# Redesigning a minibinder for a fungal hydroxyacylglutathione hydrolase

The starting design is a 64-residue minibinder that lies across hydroxyacylglutathione hydrolase from Fungi incertae sedis, touching it with two helices and a long loop. Nothing here was made or tested in a laboratory: all structures and binding effects are predictions.

Target sequence (possibly a single domain): MKVIPIPVLEDNYSYILIDEKTKEAAVIDPVEPTKILNLISQTGAQLSSVTNSVFVTHHHWDHSGGNIELVAKKPGLAVYGADARIPEINYVCKDQEEFKLGSLEITPLHTPCHTKGHVCYYVVDPNTSERALFSGDTLFVGGVGKFFEGDARDMYRILFHIITKLPDDTWVYCGHEYTKNNLKFALSVDPGNETLRAKLAWCEDKPVTIPSTIGQEKLYNPFLRVNEQSMQQIVGKNDPVEVLHTLREMKNSFR

Starting binder sequence: MTLFDRLNSPEFLALMKAKFEANGVEQLPANSEDSTAEEVRRQDEVFARQSPLLRELIAALKKQ

Predicted complex (target, then binder):
Amino acid sequence: MKVIPIPVLEDNYSYILIDEKTKEAAVIDPVEPTKILNLISQTGAQLSSVTNSVFVTHHHWDHSGGNIELVAKKPGLAVYGADARIPEINYVCKDQEEFKLGSLEITPLHTPCHTKGHVCYYVVDPNTSERALFSGDTLFVGGVGKFFEGDARDMYRILFHIITKLPDDTWVYCGHEYTKNNLKFALSVDPGNETLRAKLAWCEDKPVTIPSTIGQEKLYNPFLRVNEQSMQQIVGKNDPVEVLHTLREMKNSFR
Amino acid sequence: MTLFDRLNSPEFLALMKAKFEANGVEQLPANSEDSTAEEVRRQDEVFARQSPLLRELIAALKKQ
């Protein structure tokens, strides 16, 4: 598979996902439809003719806000999601009910917390064995999304019963470029983590820090380490859900 | 002129802005990692009001 990250707005990512075998493509969270369509056109006329799907992670305007304009500019798009608040939705994803993009296997994973209708798109390329997760605002590099329509128990279930059950070599393509601030916070609560310190040093001078992998995230993302005794001692809580809640509150007040 | 070309025109962008202003619909700011639950809820309300206005403009343009 091929993934083209597209920086949009101040710190958002849209993506073009291409099945290299069939050349079929989808766009993910296309908030700037003119920019995305111009890039597709400049890449080649063939890519424009085979881009027929939109994967929407959630309804927030900085992800779905281009949908009405996109569908008007390019009729016939299949607009996938799991929230009625997503404009132009015409394919309602059922949890774990697989669908196809060409030869790519797409599994929508319902991840209600950041929003009630949040979906992560898990992609498997059966031809290359590559795996990708389009995680929207649920999982970031070095962090997680705010719990606008959920709580720490919801996020704990998502992280430990869904996301970390995926293979460690799964690429993480998230919705925002928050890595530097996420890792600064992570270092403030986990200063002895050498892998974390190296990751922050690596990203300090980079405008684009995606993708990571699930295996990498387990090493430095403090929200994925709430079951570890060391993190529980730092936070002063024994219940991993309370640790996760406390870490979220600490991050919300972090400069 | 195609619908695609008309939707990208400065004339359409001006009509869209004017329609939002006439209906008291504010411009949406970019989200940030510092956005509060209150700010996000307000953005959802504004976005929900913009959507039907934008559809009306597109429908009117299609009838030309």

The binder's first helix rests near target Thr34, Ala72 and Lys73. Its long loop runs past target Trp61 and Asp62 to Lys146, Tyr178 and Asn181. Its third helix stretches from the target's loop residues Phe148, His60 and His59 to the helix bearing Ile68 and Ala72.

Changes are always in the binder, and the residues they contact are the target's. Each mutant is built from and compared with the reference, the best design so far.

## Mutant 1

Q: What happens with leucine in place of Val40 and methionine in place of Ile58, both in the third helix?

A: Predicted binding is much weaker, and the starting design remains the reference. Val40 packs against target His60 and Phe148, and Ile58 against Ala72. Longer side chains may fit these spots poorly, but the mutant has no reliable pose to confirm that.

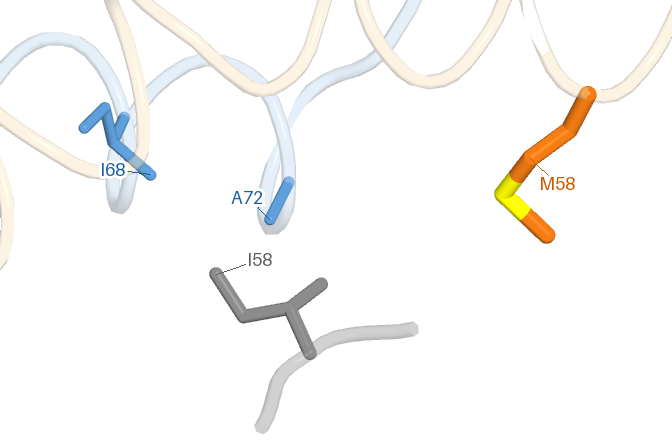
Methionine in place of Ile58, overlaid on the reference pose near Ile68 and Ala72, with the old side chain gray, the new one orange and target residues blue. In every panel, a dashed line is a polar contact in that particular model; the discussion ignores those that don't recur across predictions.

## Mutant 2

Q: How does the third helix fare with glycine in place of Asp44 and glutamine in place of Arg55?

A: The pair is computed to be unfavorable and is dropped. Glycine loses Asp44's packing and hydrogen bond with target His59, and may also loosen the helix. Gln55 still lies against Ile68, but the salt bridge to Glu88 becomes a neutral hydrogen bond.

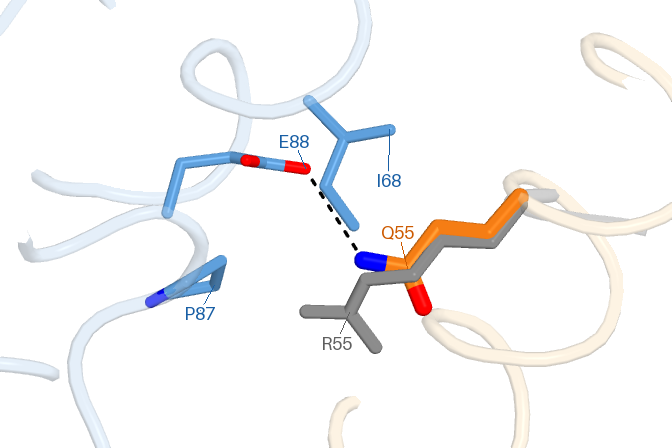
Glutamine in place of Arg55, with target Ile68, Pro87 and Glu88.

## Mutant 3

Q: What follows from leucine in place of Glu33 in the loop and isoleucine in place of Phe47 in the third helix?

A: Predicted binding is far weaker, so the reference stands. Leu33 packs on target Tyr178 and Asn181, but lacks glutamate's hydrogen bonds to them and its salt bridge to Lys251. Ile47 touches Trp61 without reaching Gly65 and Pro87 as the ring does. Binder Gln43 gains a hydrogen bond to Trp61, apparently too little compensation.

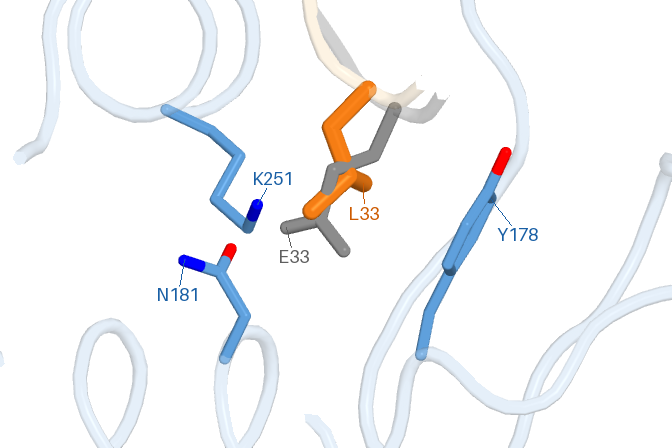
Leucine in place of Glu33, with target Tyr178, Asn181 and Lys251.

## Mutant 4

Q: What is the effect of arginine in place of Leu13 in the second helix and arginine in place of Ala30 in the loop?

A: Predicted binding is stronger, and this mutant becomes the reference. Leu13 has no lasting contact, whereas Arg13 forms a salt bridge with target Glu69, despite the nearby positive Lys73. Ala30 only grazes Glu10 and Trp61; Arg30 packs on both and pairs with the charges of Glu10 and Asp11. Reaching these acidic groups probably explains the gain, though each arginine's share is unknown.

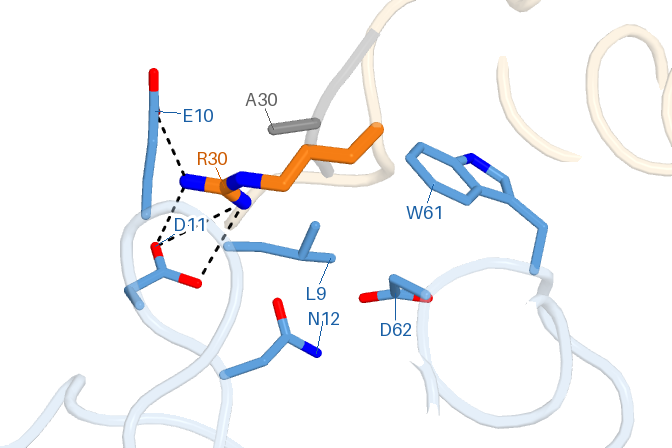
Arginine in place of Ala30, with target Glu10, Asp11, Trp61 and Asp62.

## Mutant 5

Q: What comes of histidine in place of Leu54 and aspartate in place of Ile58, along the third helix?

A: These changes are computed to be highly unfavorable, and neither is kept. Leu54 and Ile58 cover target Ile68 and Ala72, a nonpolar patch that would offer polar side chains little in return for shedding water. That remains an inference, since the mutant cannot be placed with confidence.

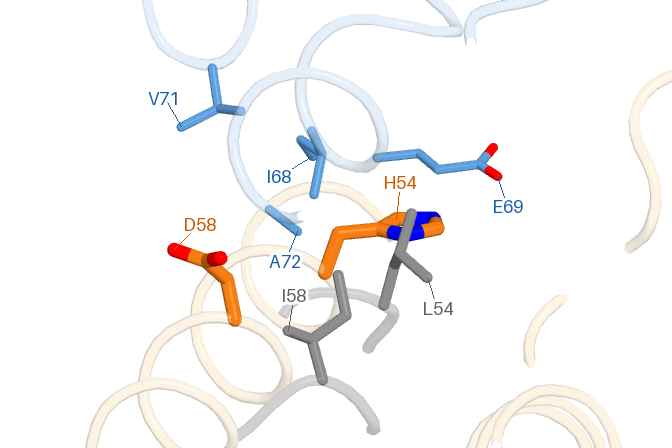
Histidine in place of Leu54 and aspartate in place of Ile58, with target Ile68, Glu69, Val71 and Ala72.

## Mutant 6

Q: How does the binder respond to phenylalanine in place of Glu33 in the loop and asparagine in place of Val40 in the third helix?

A: With much weaker predicted binding, the mutant is set aside. The pose shifts, and Phe33 keeps the packing and the backbone hydrogen bond to target Lys146 but loses glutamate's other polar links. Asn40 still meets Phe148, while trading packing on His60 for a hydrogen bond. Either substitution could be responsible.

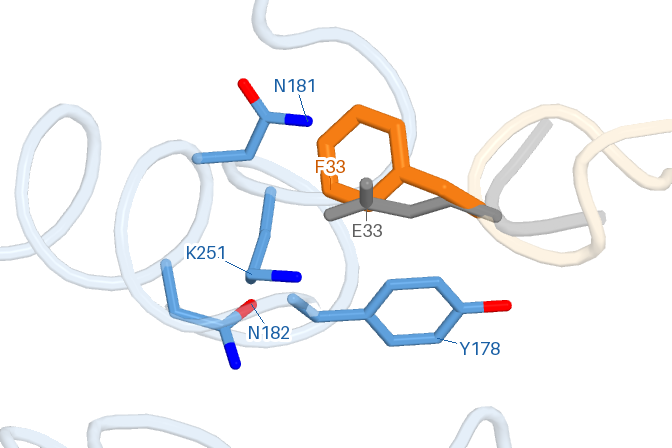
Phenylalanine in place of Glu33, with target Tyr178, Asn181, Asn182 and Lys251.

## Mutant 7

Q: What about phenylalanine in place of Gln27 in the loop, with glutamate in place of Asp44 in the third helix?

A: Predicted binding is weaker, leaving the reference unchanged. Gln27 packs against target Trp61, and Phe27 does not hold that contact. Glu44 mirrors aspartate, bonding to His59 and sitting near the like-charged Glu149, so the contacts reveal no cost from its extra length.

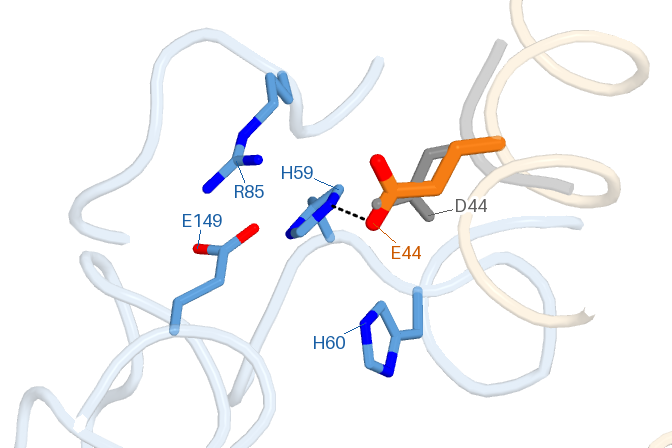
Glutamate in place of Asp44, with target His59, His60, Arg85 and Glu149.

## Mutant 8

Q: What results from glutamine in place of Thr36 in the loop and threonine in place of Asp44 in the third helix?

A: The combination is computed to be very unfavorable and is discarded. Thr36 merely brushes target Phe148, while Asp44 hydrogen-bonds to His59. Losing that bond is a plausible cause, but the mutant's position is too uncertain to tell.

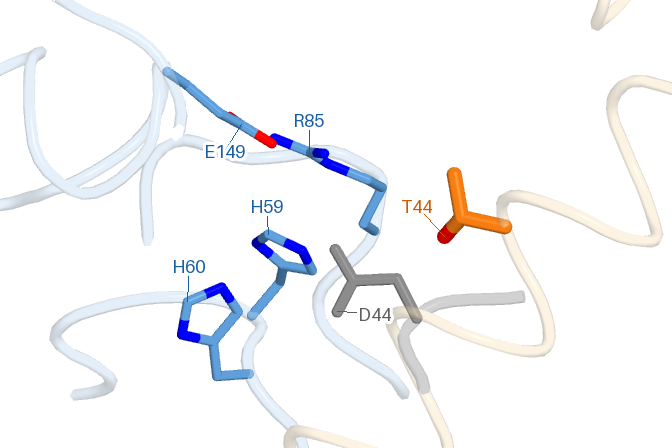
Threonine in place of Asp44, overlaid on the reference pose near target His59, His60, Arg85 and Glu149.

## Mutant 9

Q: What happens with aspartate in place of Asn8 in the first helix and asparagine in place of Ser51 in the third?

A: The pair is computed to be favorable and gives a new reference. Asn8 hydrogen-bonds to target Thr34 and Lys73. The similarly shaped Asp8 keeps the Thr34 bond, packs there too, and forms a salt bridge with Lys73. Asn51 settles against Ile68, which the shorter serine hardly reaches. Both may contribute.

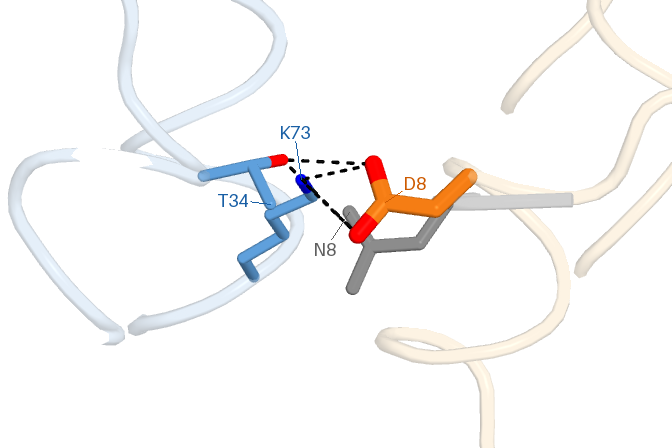
Aspartate in place of Asn8, with target Thr34 and Lys73.

## Mutant 10

Q: How do methionine in place of Arg13 in the second helix and leucine in place of Phe47 in the third perform?

A: Predicted binding is weaker, and neither change carries forward. Uncharged Met13 gives up the salt bridge to target Glu69. Leu47, like isoleucine earlier, retains Trp61 but loses Gly65 and Pro87, suggesting that a ring spans this surface better.

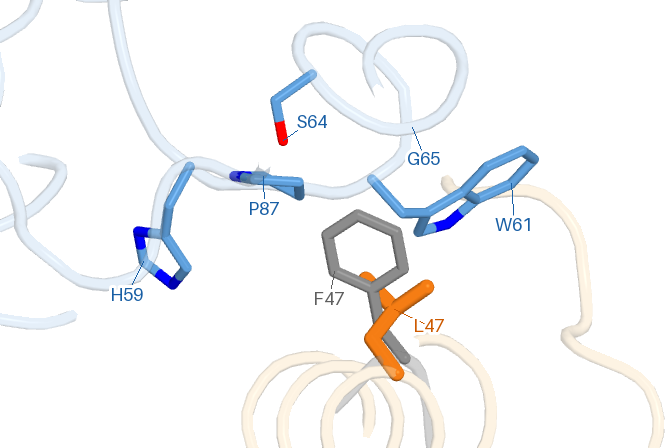
Leucine in place of Phe47, with target Trp61, Ser64, Gly65 and Pro87.

## Mutant 11

Q: What follows from methionine in place of Asp8 in the first helix and tyrosine in place of Phe47 in the third?

A: The reference holds, as the mutant is computed to be unfavorable. Met8 packs on target Thr34, Leu37 and Lys73 but forfeits the hydrogen bond and salt bridge. Tyr47 preserves the ring's packing and adds hydrogen bonds to Ser64 and Gly65. Elsewhere, binder Phe12 and Leu54 meet Glu69, while Phe4 leaves Leu37. The loss of Asp8 may outweigh these additions, or the tyrosine hydroxyl may carry its own cost.

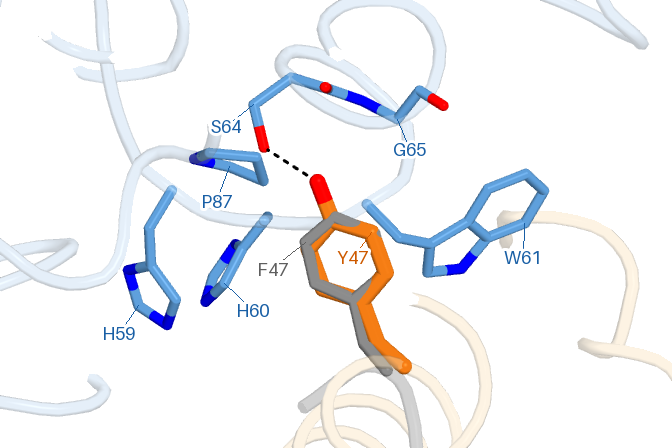
Tyrosine in place of Phe47, with target Trp61, Ser64, Gly65 and Pro87.

## Mutant 12

Q: What is the effect of isoleucine in place of Leu28 and alanine in place of Pro29, both in the loop?

A: Predicted binding is about the same, so the reference is retained. Ile28 packs against target Trp61 as leucine does. Ala29 has no stable contact, but Pro29 only skims Trp61 in this reference, so little seems to be lost.

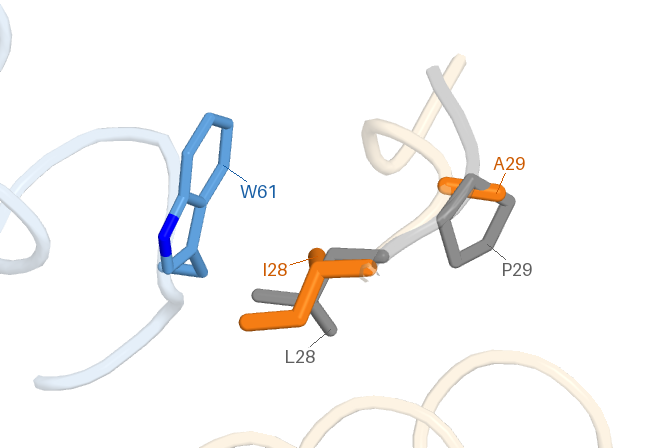
Isoleucine in place of Leu28 and alanine in place of Pro29, with target Trp61.

## Mutant 13

Q: What comes of leucine in place of Arg13 in the second helix and glutamate in place of Asp44 in the third?

A: Predicted binding is weaker, and both changes are dropped. Returning to Leu13 removes the salt bridge to target Glu69. Glu44 keeps His59 and this time pairs with Arg85, though it remains near Glu149, and binder Ala37 gains packing on Phe148. The lost arginine is a likely cause, but glutamate cannot be cleared.

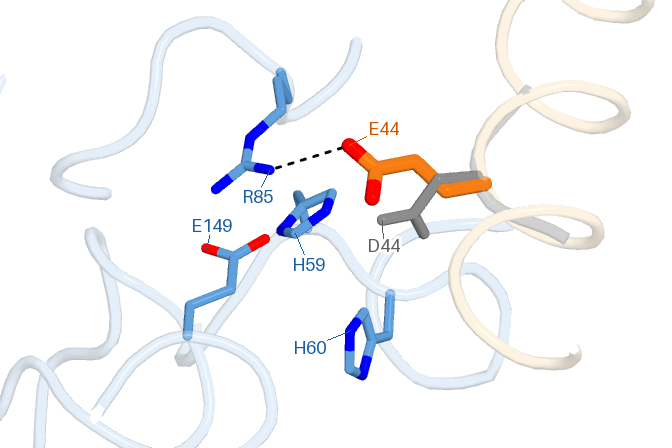
Glutamate in place of Asp44, with target His59, His60, Arg85 and Glu149.

## Mutant 14

Q: How does the third helix respond to tyrosine in place of Ala37 and asparagine in place of Arg55?

A: The pair is computed to be roughly neutral and is not adopted. Where alanine scarcely meets target Phe148, Tyr37 packs along Lys146, Phe147 and Phe148 and hydrogen-bonds to the Phe147 backbone. Asn55 stays on Ile68 but loses the Glu88 salt bridge. The effects may cancel, or both may be small.

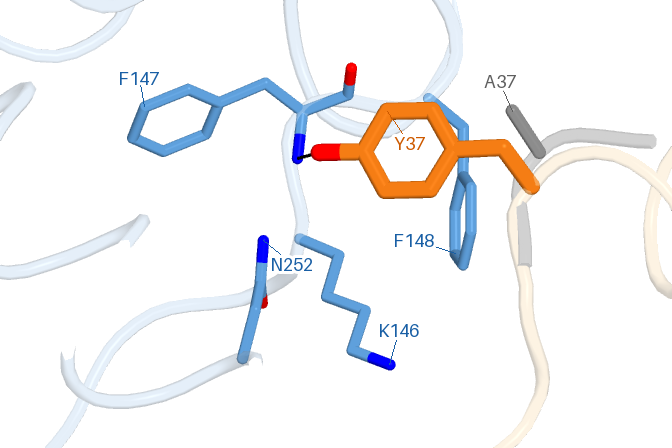
Tyrosine in place of Ala37, with target Lys146, Phe147 and Phe148.

## Mutant 15

Q: What about glutamate in place of Arg13 in the second helix, with valine in place of Asn51 in the third?

A: These changes are computed to be unfavorable, and the reference stays. Glu13 carries the same charge as target Glu69 and makes no lasting contact. Val51 packs on Pro87 as well as Ile68, and binder Ile58 also reaches Ile68, but this packing apparently does not replace the salt bridge.

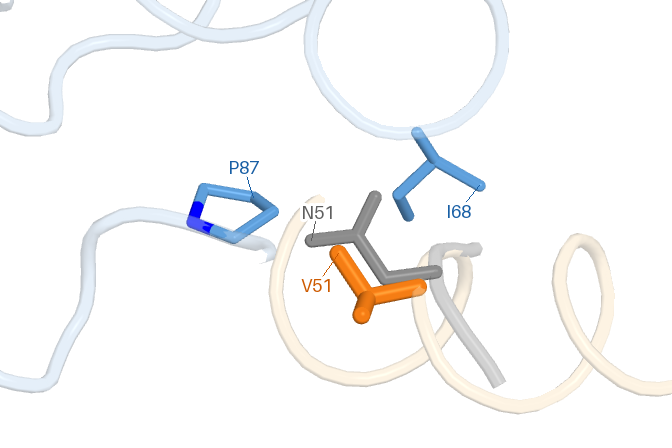
Valine in place of Asn51, with target Ile68 and Pro87.

## Mutant 16

Q: What happens in the loop with glutamine in place of Leu28 and valine in place of Glu33?

A: Predicted binding is far weaker, and the mutant is discarded. No dependable pose emerges, so any explanation is tentative. Polar glutamine may cover target Trp61 less well than leucine, and valine's side chain cannot reproduce Glu33's hydrogen bond to Asn181.

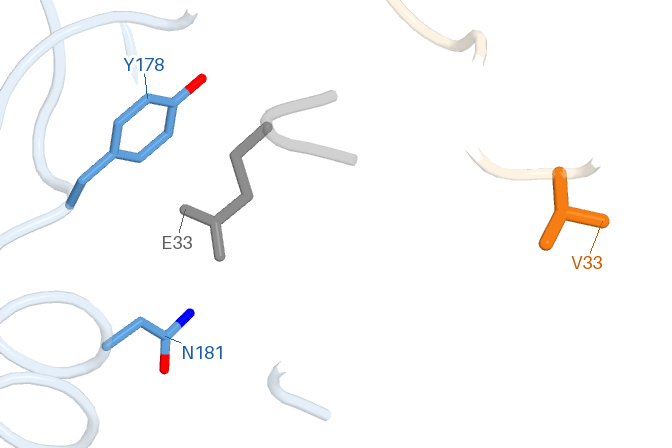
Valine in place of Glu33, overlaid on the reference pose near target Tyr178 and Asn181.

## Mutant 17

Q: What results from leucine in place of Phe4 in the first helix and valine in place of Leu28 in the loop?

A: Predicted binding is essentially unchanged, as is the reference. Leu4 keeps phenylalanine's contact with target Lys73 but not with Leu37, and Val28 still packs on Trp61. Both positions seem to tolerate a smaller nonpolar side chain.

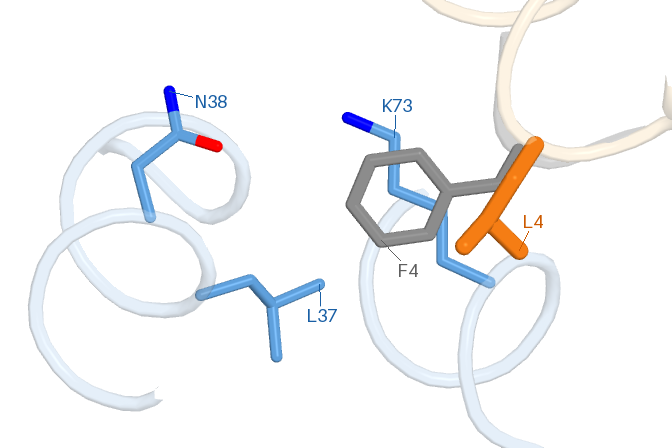
Leucine in place of Phe4, with target Leu37, Asn38 and Lys73.

## Mutant 18

Q: How do glutamate in place of Phe4 in the first helix and asparagine in place of Gln43 in the third perform?

A: Predicted binding is stronger, making this the reference. Glu4 packs on target Lys73 and leaves Leu37, while Asn43 has only a faint contact with Trp61, against which glutamine packs. Binder Pro29 gains a backbone hydrogen bond to Trp61, Ala37 packs on Phe148, and Arg13 no longer lies close to Lys73. Glutamate's charge may suit the lysine, but no salt bridge appears, and the substituted residues' own contacts do not explain the gain.

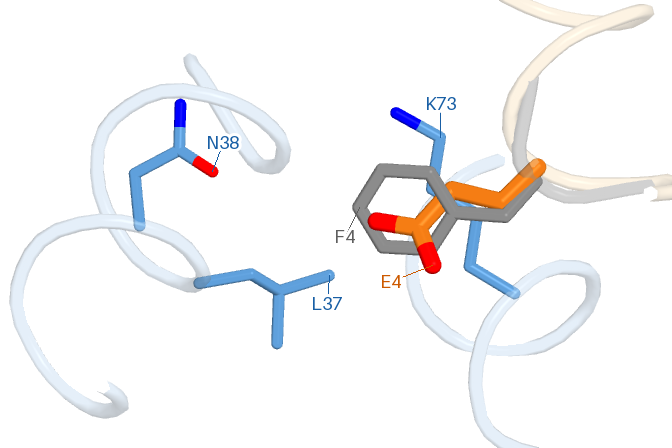
Glutamate in place of Phe4, with target Leu37, Asn38 and Lys73.

## The best design

Mutant 18 is the best overall, with a confidently modelled interface and much stronger predicted binding than the start. It carries Arg13 and Arg30 from mutant 4, Asp8 and Asn51 from mutant 9, and its own Glu4 and Asn43.

Final binder sequence: MTLEDRLDSPEFRALMKAKFEANGVEQLPRNSEDSTAEEVRRNDEVFARQNPLLRELIAALKKQ

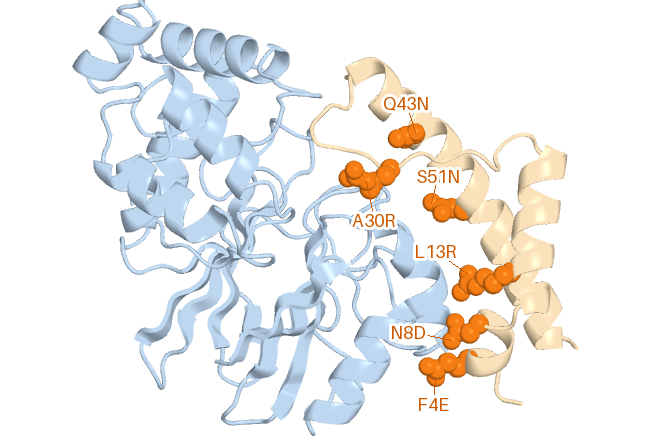
The final complex, with the target pale blue, the binder pale orange and side chains that differ from the start as orange spheres.

## What this target wants

The predictions favor matching the target's charges: binder Arg13 facing Glu69, Arg30 facing Glu10 and Asp11, and Asp8 facing Lys73 and Thr34. They favor keeping Glu33 among target Tyr178, Asn181 and Lys251, and Asp44 on His59.

Between these polar anchors, the predictions favor nonpolar packing: binder Val40 on His60 and Phe148, Phe47 across Trp61, Gly65 and Pro87, and Leu54 and Ile58 on Ile68 and Ala72. Binder position 28 accepts leucine, isoleucine or valine against Trp61, and position 4 does not appear to need a ring.

The changes to avoid, by these predictions, are nonpolar residues at binder position 33, loss of the positive charge at 13, replacement of Asp44, smaller aliphatic residues at 47, and polar residues at 54 and 58. Because every mutant pairs two changes, these preferences are inferences, firmest where several mutants agree.